The target is a NIF system FeS cluster assembly NifU N-terminal domain-containing protein from unclassified Acidobacteriota, possibly just one domain of it.

Target sequence: MFTQQLLDYFYNPRNAGELPSPAITTEATNPACGDILQLSVLVKDGMIEAVRFKAQGCVASVACGSILTEIAKGKTLAEAAQIKAEDLSNSLGGLPQHSRHAALLAIDALQTVIKSAQKTPRETP

Starting minibinder: SRRRREAIERRAREVASVLKEHFPNEPIETLVERQGKVFLETMVMEGDEEEDLELFKEALRRFLSQ

A model of the two together, with the target as the first chain:
């Protein structure tokens, strides 16, 4: 059912955890099941310098959070905003249909944190 | 809280199913210990981490034994 690549990202999560201030930490929640994906992002010069994740959910949620942090690290906020759920699924070798919501939740969390980061560095009082 | 315990048990059930399918020859306690580390790294924590970890390991051990 799950690919070996997905299982690798679940068993050996990349960038699991949380970053302290001044990193920005936000959550996305799936209201239907209560799954949570949390992202912590440290932005420097408009680029994602560090990113970490936590997930309250299934195996696929952990794998999607893990792969997302690898894809997003080193990107500008504009580049990271282009990452799609399909990119996560393809990088994991495909998601079973019942697990596709995990990729959508991860992208929702990413979009939320990007919006939060864009408000702080570029605004003038 | 009840929703948090339910989330922990749900994750343990799915994890056990995956482990049985893909690592049927690994000792149960090896799997439980490895997955306890993954749980601490990845699970959103709101309360006592030791209590939550213990609940997860107990549930995982139970589902692996079924």
């Amino acid at each position: 059912m799950f690919t070996q690549q997905l299982l690798d990202y679940f068993y050996n999560p990349r960038n699991a955890g949380e970053l302290p201030s001044p990193a920005i930490t936000t959550e996305a929640t799936n209201p239907a099941c209560g799954d949570i994906l949390q992202l912590s992002v440290l932005v420097k010069d408009g680029m994602i310098e560090a990113v970490r994740f936590k997930a309250q959910g299934c195996v696929a949620s952990v794998a999607c959070g893990s792969i997302l942090t690898e894809i997003a690290k080193g990107k500008t906020l504009a580049e990271a905003a282009q990452i799609k759920a399909e990119d996560l699924s393809n990088s994991l070798g495909g998601l079973p249909q019942h697990s596709r919501h995990a990729a959508l939740l991860a992208i929702d969390a990413l979009q939320t944190v990007i919006k939060s980061a864009q408000k702080t560095p570029r605004e003038t009082p | 809280s009840r929703r948090r315990r339910e989330a922990i048990e749900r994750r343990a059930r799915e994890v056990a199913s995956v482990l049985k399918e893909h690592f049927p020859n690994e000792p149960i306690e090896t799997l439980v210990e490895r997955q306890g580390k993954v749980f601490l790294e990845t699970m959103v924590m709101e309360g006592d981490e030791e209590e939550d970890l213990e609940l997860f390991k107990e549930a995982l051990r139970r589902f692996l034994s079924q």

Every structure and outcome here comes from prediction, and no affinity has been measured.

Q: Is the interaction with the target likely to be reinforced by p.Gln35Phe?

A: Yes, likely reinforced. Gln35, in the binder's second helix, lies against the target's Phe10 and Tyr11, and phenylalanine keeps both partners. A nonpolar ring probably suits this aromatic patch better than a polar amide does. Elsewhere, binder Arg11 gains a hydrogen bond to the backbone of target Gly57, while binder Leu19 leaves target Tyr11. This candidate becomes the incumbent, the best design so far, on which later mutations are made and against which they are judged.

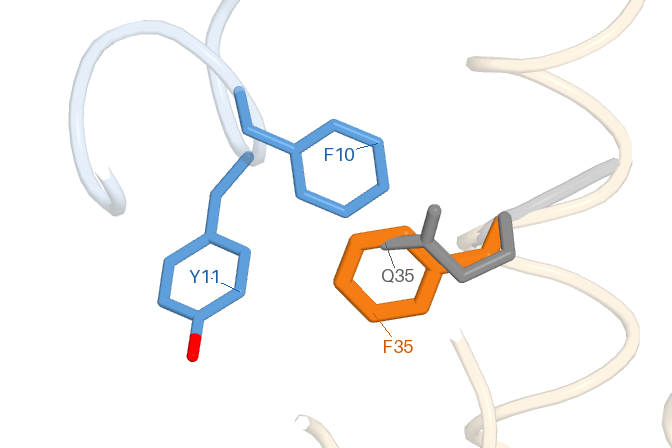
Binder p.Gln35Phe beside target Phe10 and Tyr11, with the old side chain gray, the new one orange and target residues blue. Here and below, any dashes link polar atoms that lie close in one sampled model; the text counts only contacts that most of the models share.

Q: Consider p.Glu41Lys. Does it raise, lower or preserve predicted binding?

A: It lowers it, so Glu41 stays. This second-helix glutamate only grazes the target's Pro13, Ala16, Gly17, Phe53 and Lys54, and lysine grazes just Ala16, Gly17 and Lys54. Such light contacts explain little, though reversing the charge near target Lys54 may turn an attraction into a repulsion.

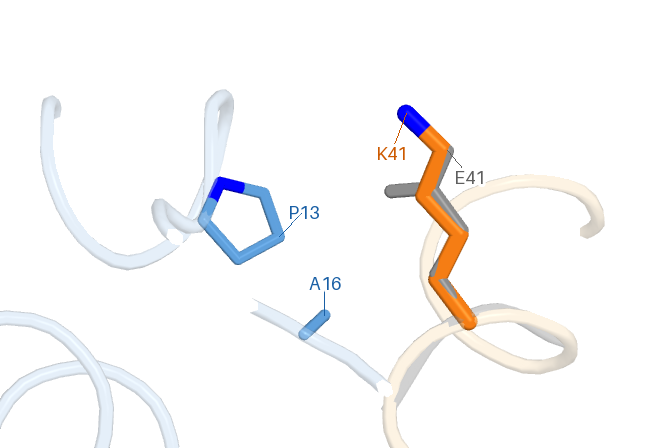
Binder p.Glu41Lys with target Pro13 and Ala16.

Q: Is my colleague right to expect that the p.Glu14Met variant binds more poorly than the incumbent?

A: Yes, the prediction sides with your colleague. Glu14, in the binder's first helix, rests against target Phe2, Cys58 and Val59 and accepts a hydrogen bond from the Val59 backbone. Methionine retains only Cys58. It has the length, but its sulfur is probably a poor substitute for a carboxylate facing a backbone NH.

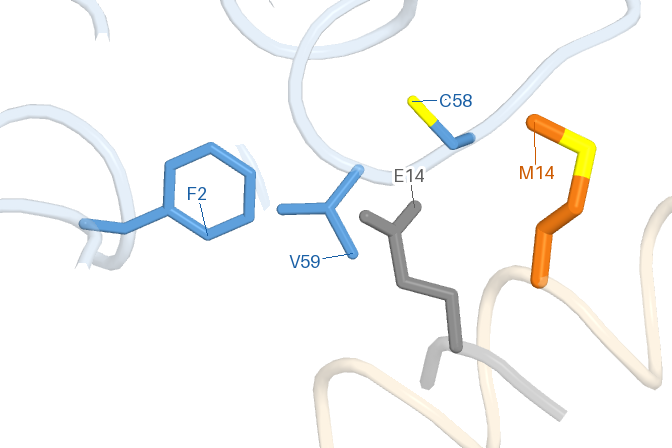
Binder p.Glu14Met with target Phe2, Cys58 and Val59.

Q: If p.Thr42Leu were made, would predicted binding suffer?

A: Yes, and badly. Binder Thr42, at the end of the second helix, touches target Pro13 and Val62 and makes a backbone-to-backbone hydrogen bond with Ala55. Leucine keeps that bond and Val62, but trades Pro13 for Ala16 and Phe53. Neighboring binder residues pick up contacts, while Ala7 and Met43 both lose target Gln56. The larger side chain may be forcing the binder into a less comfortable seat.

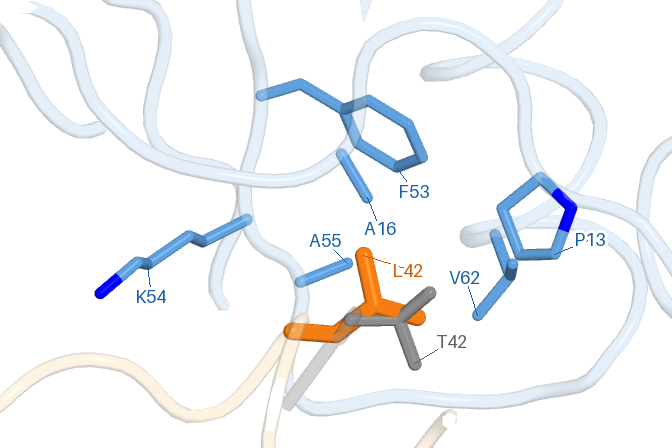
Binder p.Thr42Leu among target Pro13, Ala16, Phe53, Lys54, Ala55 and Val62.

Q: Is p.Met43Glu harmful or helpful?

A: Harmful, the prediction says. Met43 sits in the loop after the binder's second helix and leans on Gln56 in a target strand. Glutamate does the same, so the contacts leave the decline unexplained. One possibility is the cost of partly burying a charge where a nonpolar chain used to be.

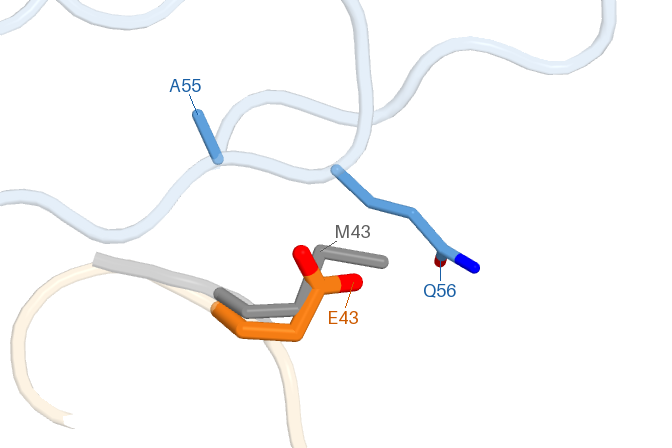
Binder p.Met43Glu with target Ala55 and Gln56.

Q: Is p.Glu14Lys likely to strengthen the interaction?

A: No, it is likely to weaken it severely. Lysine makes no lasting contact with the target, giving up Phe2, Cys58 and the hydrogen bond to Val59. Its charged amine can donate hydrogen bonds but cannot accept one, which presumably makes it a mismatch for that backbone NH. Glu14 stays.

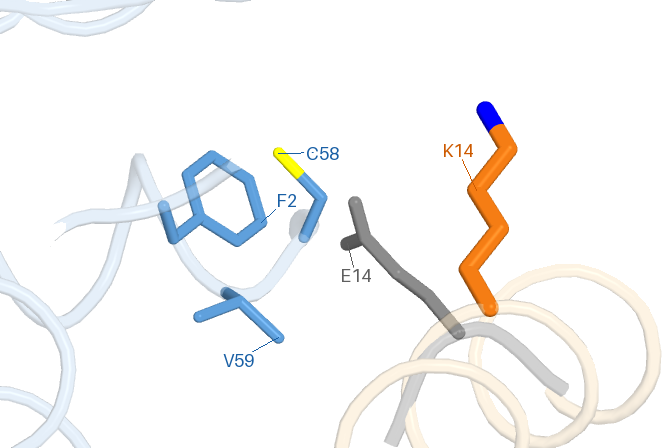
Binder p.Glu14Lys with target Phe2, Cys58 and Val59.

Q: Consider p.Arg10Ser/p.Glu14Leu. Does the pair raise, lower or preserve predicted binding?

A: It lowers it sharply. Arg10, in the binder's first helix, forms a salt bridge with target Asp35, whereas serine holds on to nothing. Leucine at 14 keeps only target Cys58 and loses the bond to Val59. Two polar links vanish together, so we cannot divide the blame.

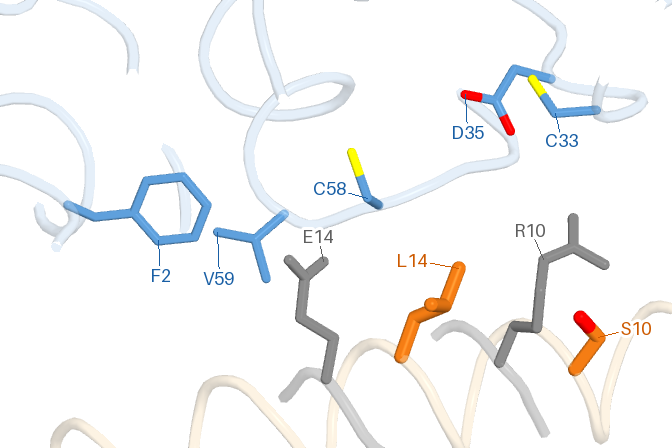
Binder p.Arg10Ser/p.Glu14Leu with target Phe2, Cys33, Asp35, Cys58 and Val59.

Q: My colleague expects the p.Arg10Trp variant to bind more poorly than the incumbent. Would you agree?

A: Yes, it is predicted to bind far more poorly. Here position 10 changes alone. The salt bridge to target Asp35 goes, tryptophan finds no stable partner, and the other contacts hold. Bulk apparently cannot replace a flexible, positively charged side chain opposite this aspartate.

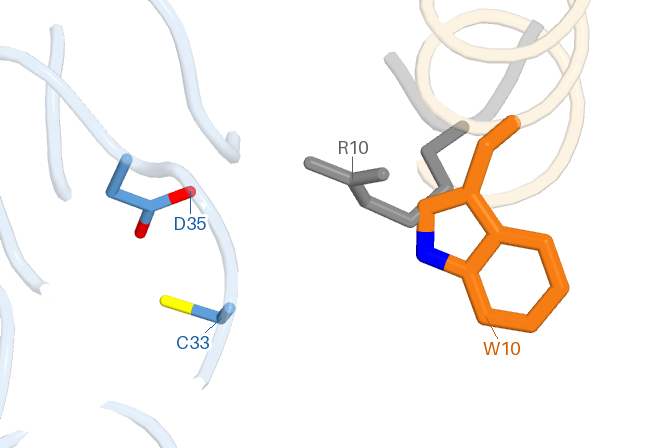
Binder p.Arg10Trp with target Cys33 and Asp35.

Q: Would predicted binding suffer under p.Glu14Leu/p.Val15Ile?

A: Yes, heavily. Leucine merely brushes target Cys58, without glutamate's hold on Phe2 and Val59. Next door in the binder's first helix, isoleucine meets target Phe10 just as valine does. The earlier candidates make position 14 the natural suspect, but p.Val15Ile is never tested alone.

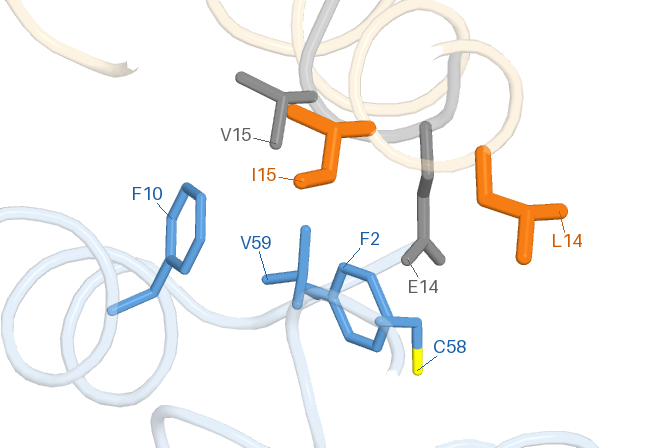
Binder p.Glu14Leu/p.Val15Ile with target Phe2, Phe10, Cys58 and Val59.

Q: Is p.Val38Ile harmful or helpful?

A: Helpful, according to the prediction. Val38, in the binder's second helix, contacts target Pro13, while isoleucine contacts Tyr11 instead. One extra carbon may let it fill space beside the aromatic patch while keeping valine's branched, nonpolar character. The new incumbent carries both Phe35 and Ile38.

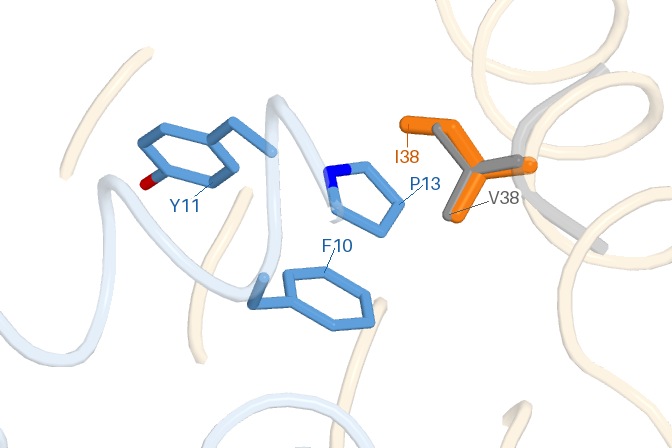
Binder p.Val38Ile with target Phe10, Tyr11 and Pro13.

Q: Is the interaction likely to be reinforced by p.Arg10Val/p.Glu14Ile?

A: No, it is likely to be greatly undermined. In this incumbent, Arg10 bonds to the backbone of target Cys33 as well as pairing with Asp35, and Glu14 still engages Phe2, Cys58 and Val59. Neither replacement stays in touch with the target. Binder Arg11 and Val44 also lose hydrogen bonds to target Ala55, suggesting that the loosening spreads beyond the mutated sites.

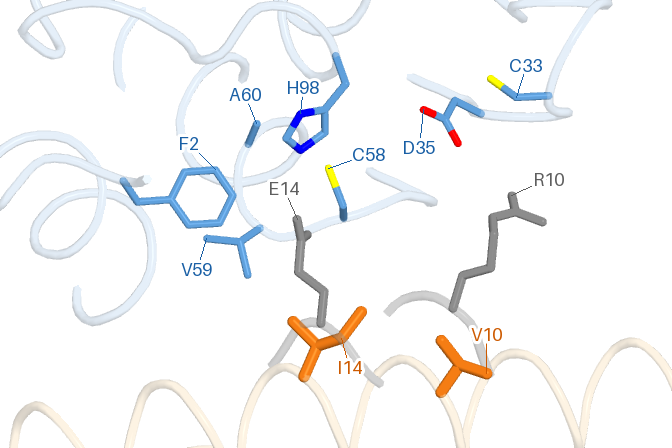
Binder p.Arg10Val/p.Glu14Ile with target Phe2, Cys33, Asp35, Cys58, Val59, Ala60 and His98.

Q: Take p.Ala7Phe. Does predicted binding rise, fall or hold?

A: It falls a long way. Ala7, early in the binder's first helix, fits against target Gln56, but phenylalanine only skims Gln56 and Asp35. Binder Arg10 loses its salt bridge, and binder Val44 its backbone bond to target Ala55. The ring is probably too big for the gap and pushes the surfaces apart.

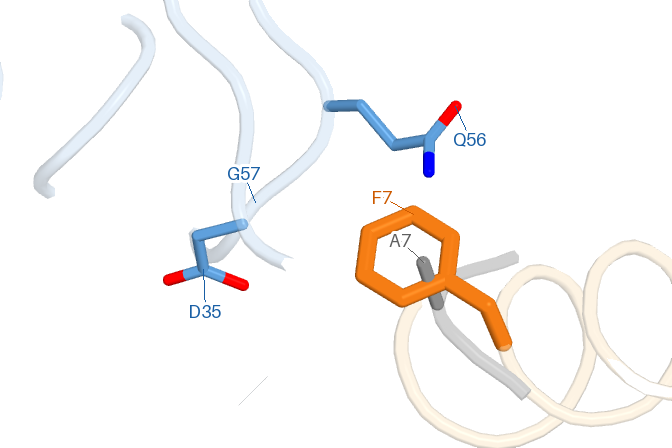
Binder p.Ala7Phe with target Asp35, Gln56 and Gly57.

Q: Is it true, as my colleague expects, that the p.His22Ile/p.Met43Glu variant binds more poorly than the incumbent?

A: Yes, predicted binding is weaker. Isoleucine, at the end of the binder's first helix, preserves histidine's contact with target Leu7, and glutamate preserves methionine's with target Gln56. The contacts offer no explanation. Since p.Met43Glu was already unfavorable alone, it may account for this too, leaving the effect of Ile22 unknown.

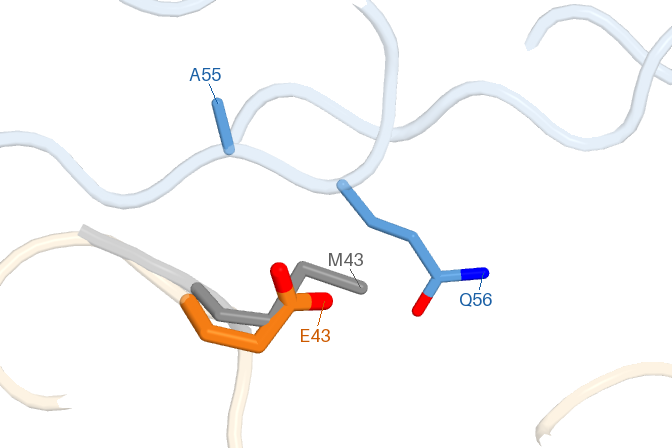
Binder p.Met43Glu with target Ala55 and Gln56.

Q: If p.Glu41Pro were made, would predicted binding suffer?

A: Yes, drastically. Glu41 lightly touches target Pro13, Ala16, Gly17 and Lys54, but with proline the binder cannot be placed on the target with confidence, so there are no new contacts to interpret. Proline lacks a backbone NH and strains helices. It may distort the stretch that brings binder Thr42 to target Ala55.

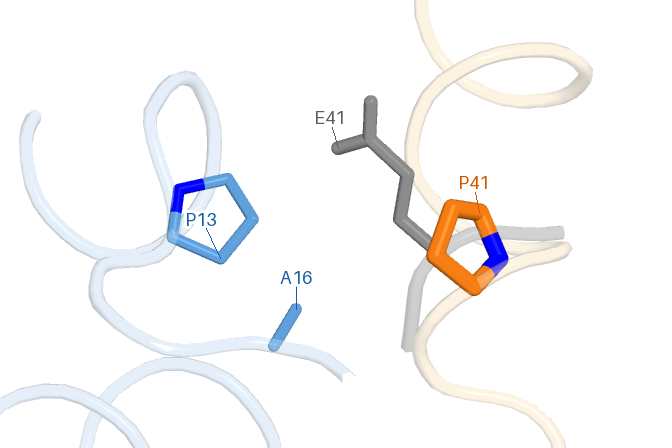
Binder p.Glu41Pro with target Pro13 and Ala16.

Q: Is p.Arg10Asn/p.Glu21Asp harmful or helpful?

A: Harmful, by prediction. Asparagine is polar but short and uncharged, and it keeps neither of arginine's links to target Cys33 and Asp35. Glu21, late in the binder's first helix, only just reaches target Met1, and aspartate loses even that. Position 10 seems the likelier cause, although this pair cannot establish it.

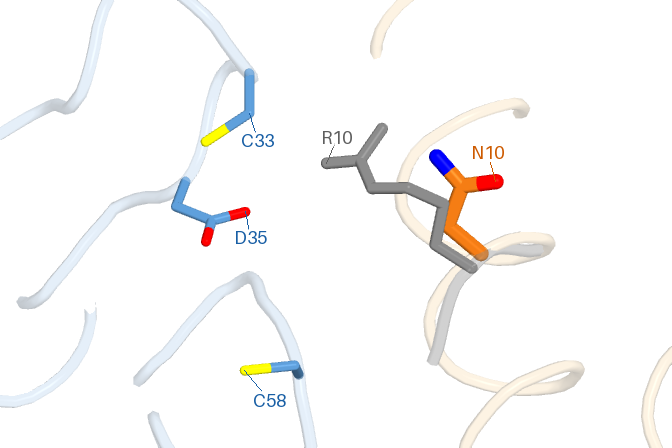
Binder p.Arg10Asn with target Cys33, Asp35 and Cys58.

Q: Is p.Phe35Tyr likely to reinforce the interaction?

A: No, it is likely to undermine it, and Phe35 stays. Tyrosine still meets target Phe10 and Tyr11. Binder Val18 and Leu19 gain nonpolar contacts, while Ala7 and Arg10 lose their target partners. That exchange does not settle the cause, but a hydroxyl may be unwelcome in this greasy patch, as glutamine's amide seemed to be.

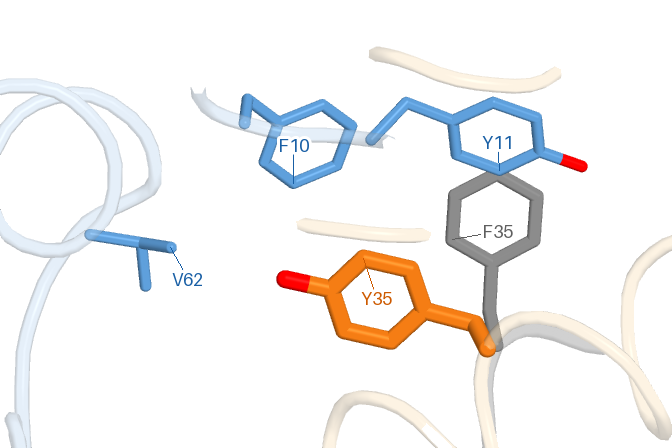
Binder p.Phe35Tyr with target Phe10, Tyr11 and Val62.

Q: Consider p.Phe23Trp/p.Ser65Arg. Does it raise, lower or preserve predicted binding?

A: It raises it, and this candidate becomes the incumbent. In the loop after the binder's first helix, Phe23 touches only target Tyr11, whereas tryptophan spans Leu7, Phe10 and Tyr11. Binder Val18 and Leu19 close in on the same patch, although Ala7 loses target Gln56 and Arg10 loses Cys33 and Asp35. Position 65, in the third helix, has no stable target contact as serine or arginine. Broader nonpolar packing is a tempting explanation, but neither mutation has been isolated.

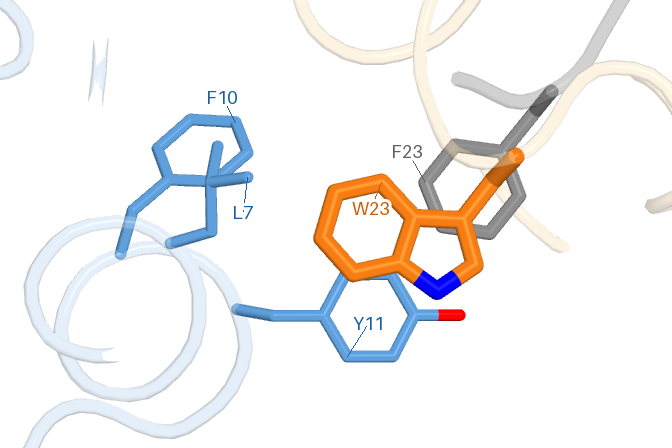
Binder p.Phe23Trp with target Leu7, Phe10 and Tyr11.

Q: My colleague expects the p.Trp23Met variant to bind more poorly than the incumbent. What is your opinion?

A: No, predicted binding is comparable, and the incumbent keeps its place. Methionine touches only target Tyr11, and binder Val18 and Leu19 give up their recent gains. In return, binder Ala7 recovers target Gln56, Arg10 recovers Asp35, and Arg11 bonds to the Gly57 backbone. The two sets of contacts may roughly balance. Tryptophan's wider reach thus appears dispensable, and a contribution from Arg65, present in both designs, remains possible.

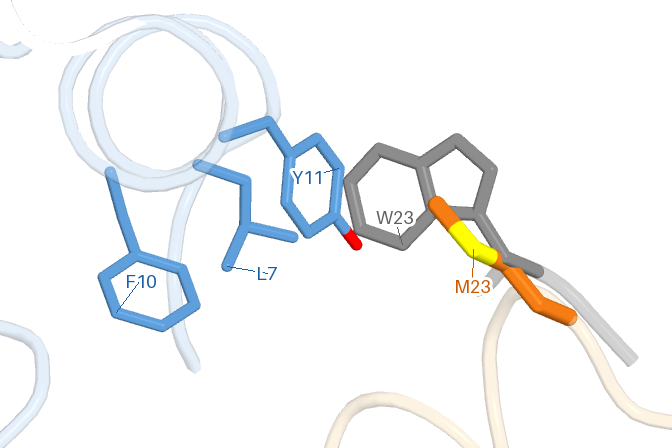
Binder p.Trp23Met with target Leu7, Phe10 and Tyr11.

The best design overall is p.Phe23Trp/p.Gln35Phe/p.Val38Ile/p.Ser65Arg. It is predicted to bind far better than the starting design, and its interface is modelled with confidence.

Final sequence: SRRRREAIERRAREVASVLKEHWPNEPIETLVERFGKIFLETMVMEGDEEEDLELFKEALRRFLRQ

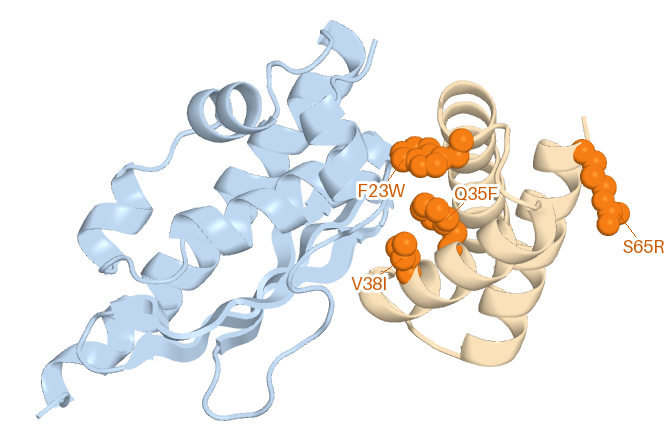
The whole final complex, with the target pale blue, the binder pale orange and the side chains that differ from the start as orange spheres.

So what does this target want from a binder? The predictions favor nonpolar cover for its Leu7, Phe10, Tyr11 and Pro13, supplied in the final model mainly by binder Val15, Val18, Leu19, Trp23, Leu31, Phe35 and Ile38. Phenylalanine is preferred to glutamine or tyrosine at 35, and isoleucine to valine at 38. Position 23 accepts tryptophan or methionine about equally.

They also favor keeping the binder's Arg10 and Glu14, since every candidate replacing either fares worse. Arginine can pair with target Asp35, and glutamate can accept a hydrogen bond from the backbone of target Val59. Neither link appears in the final model, where Glu14 simply rests on Cys58, so these preferences are firmer than their explanations.

Finally, they favor leaving the binder's Glu41, Thr42 and Met43 as they are. The first two bond through their backbones to target Gly17 and Ala55, and the methionine lies on Gln56. The changes the predictions argue against are added bulk at binder positions 7 and 42, lysine or proline at 41, and glutamate at 43.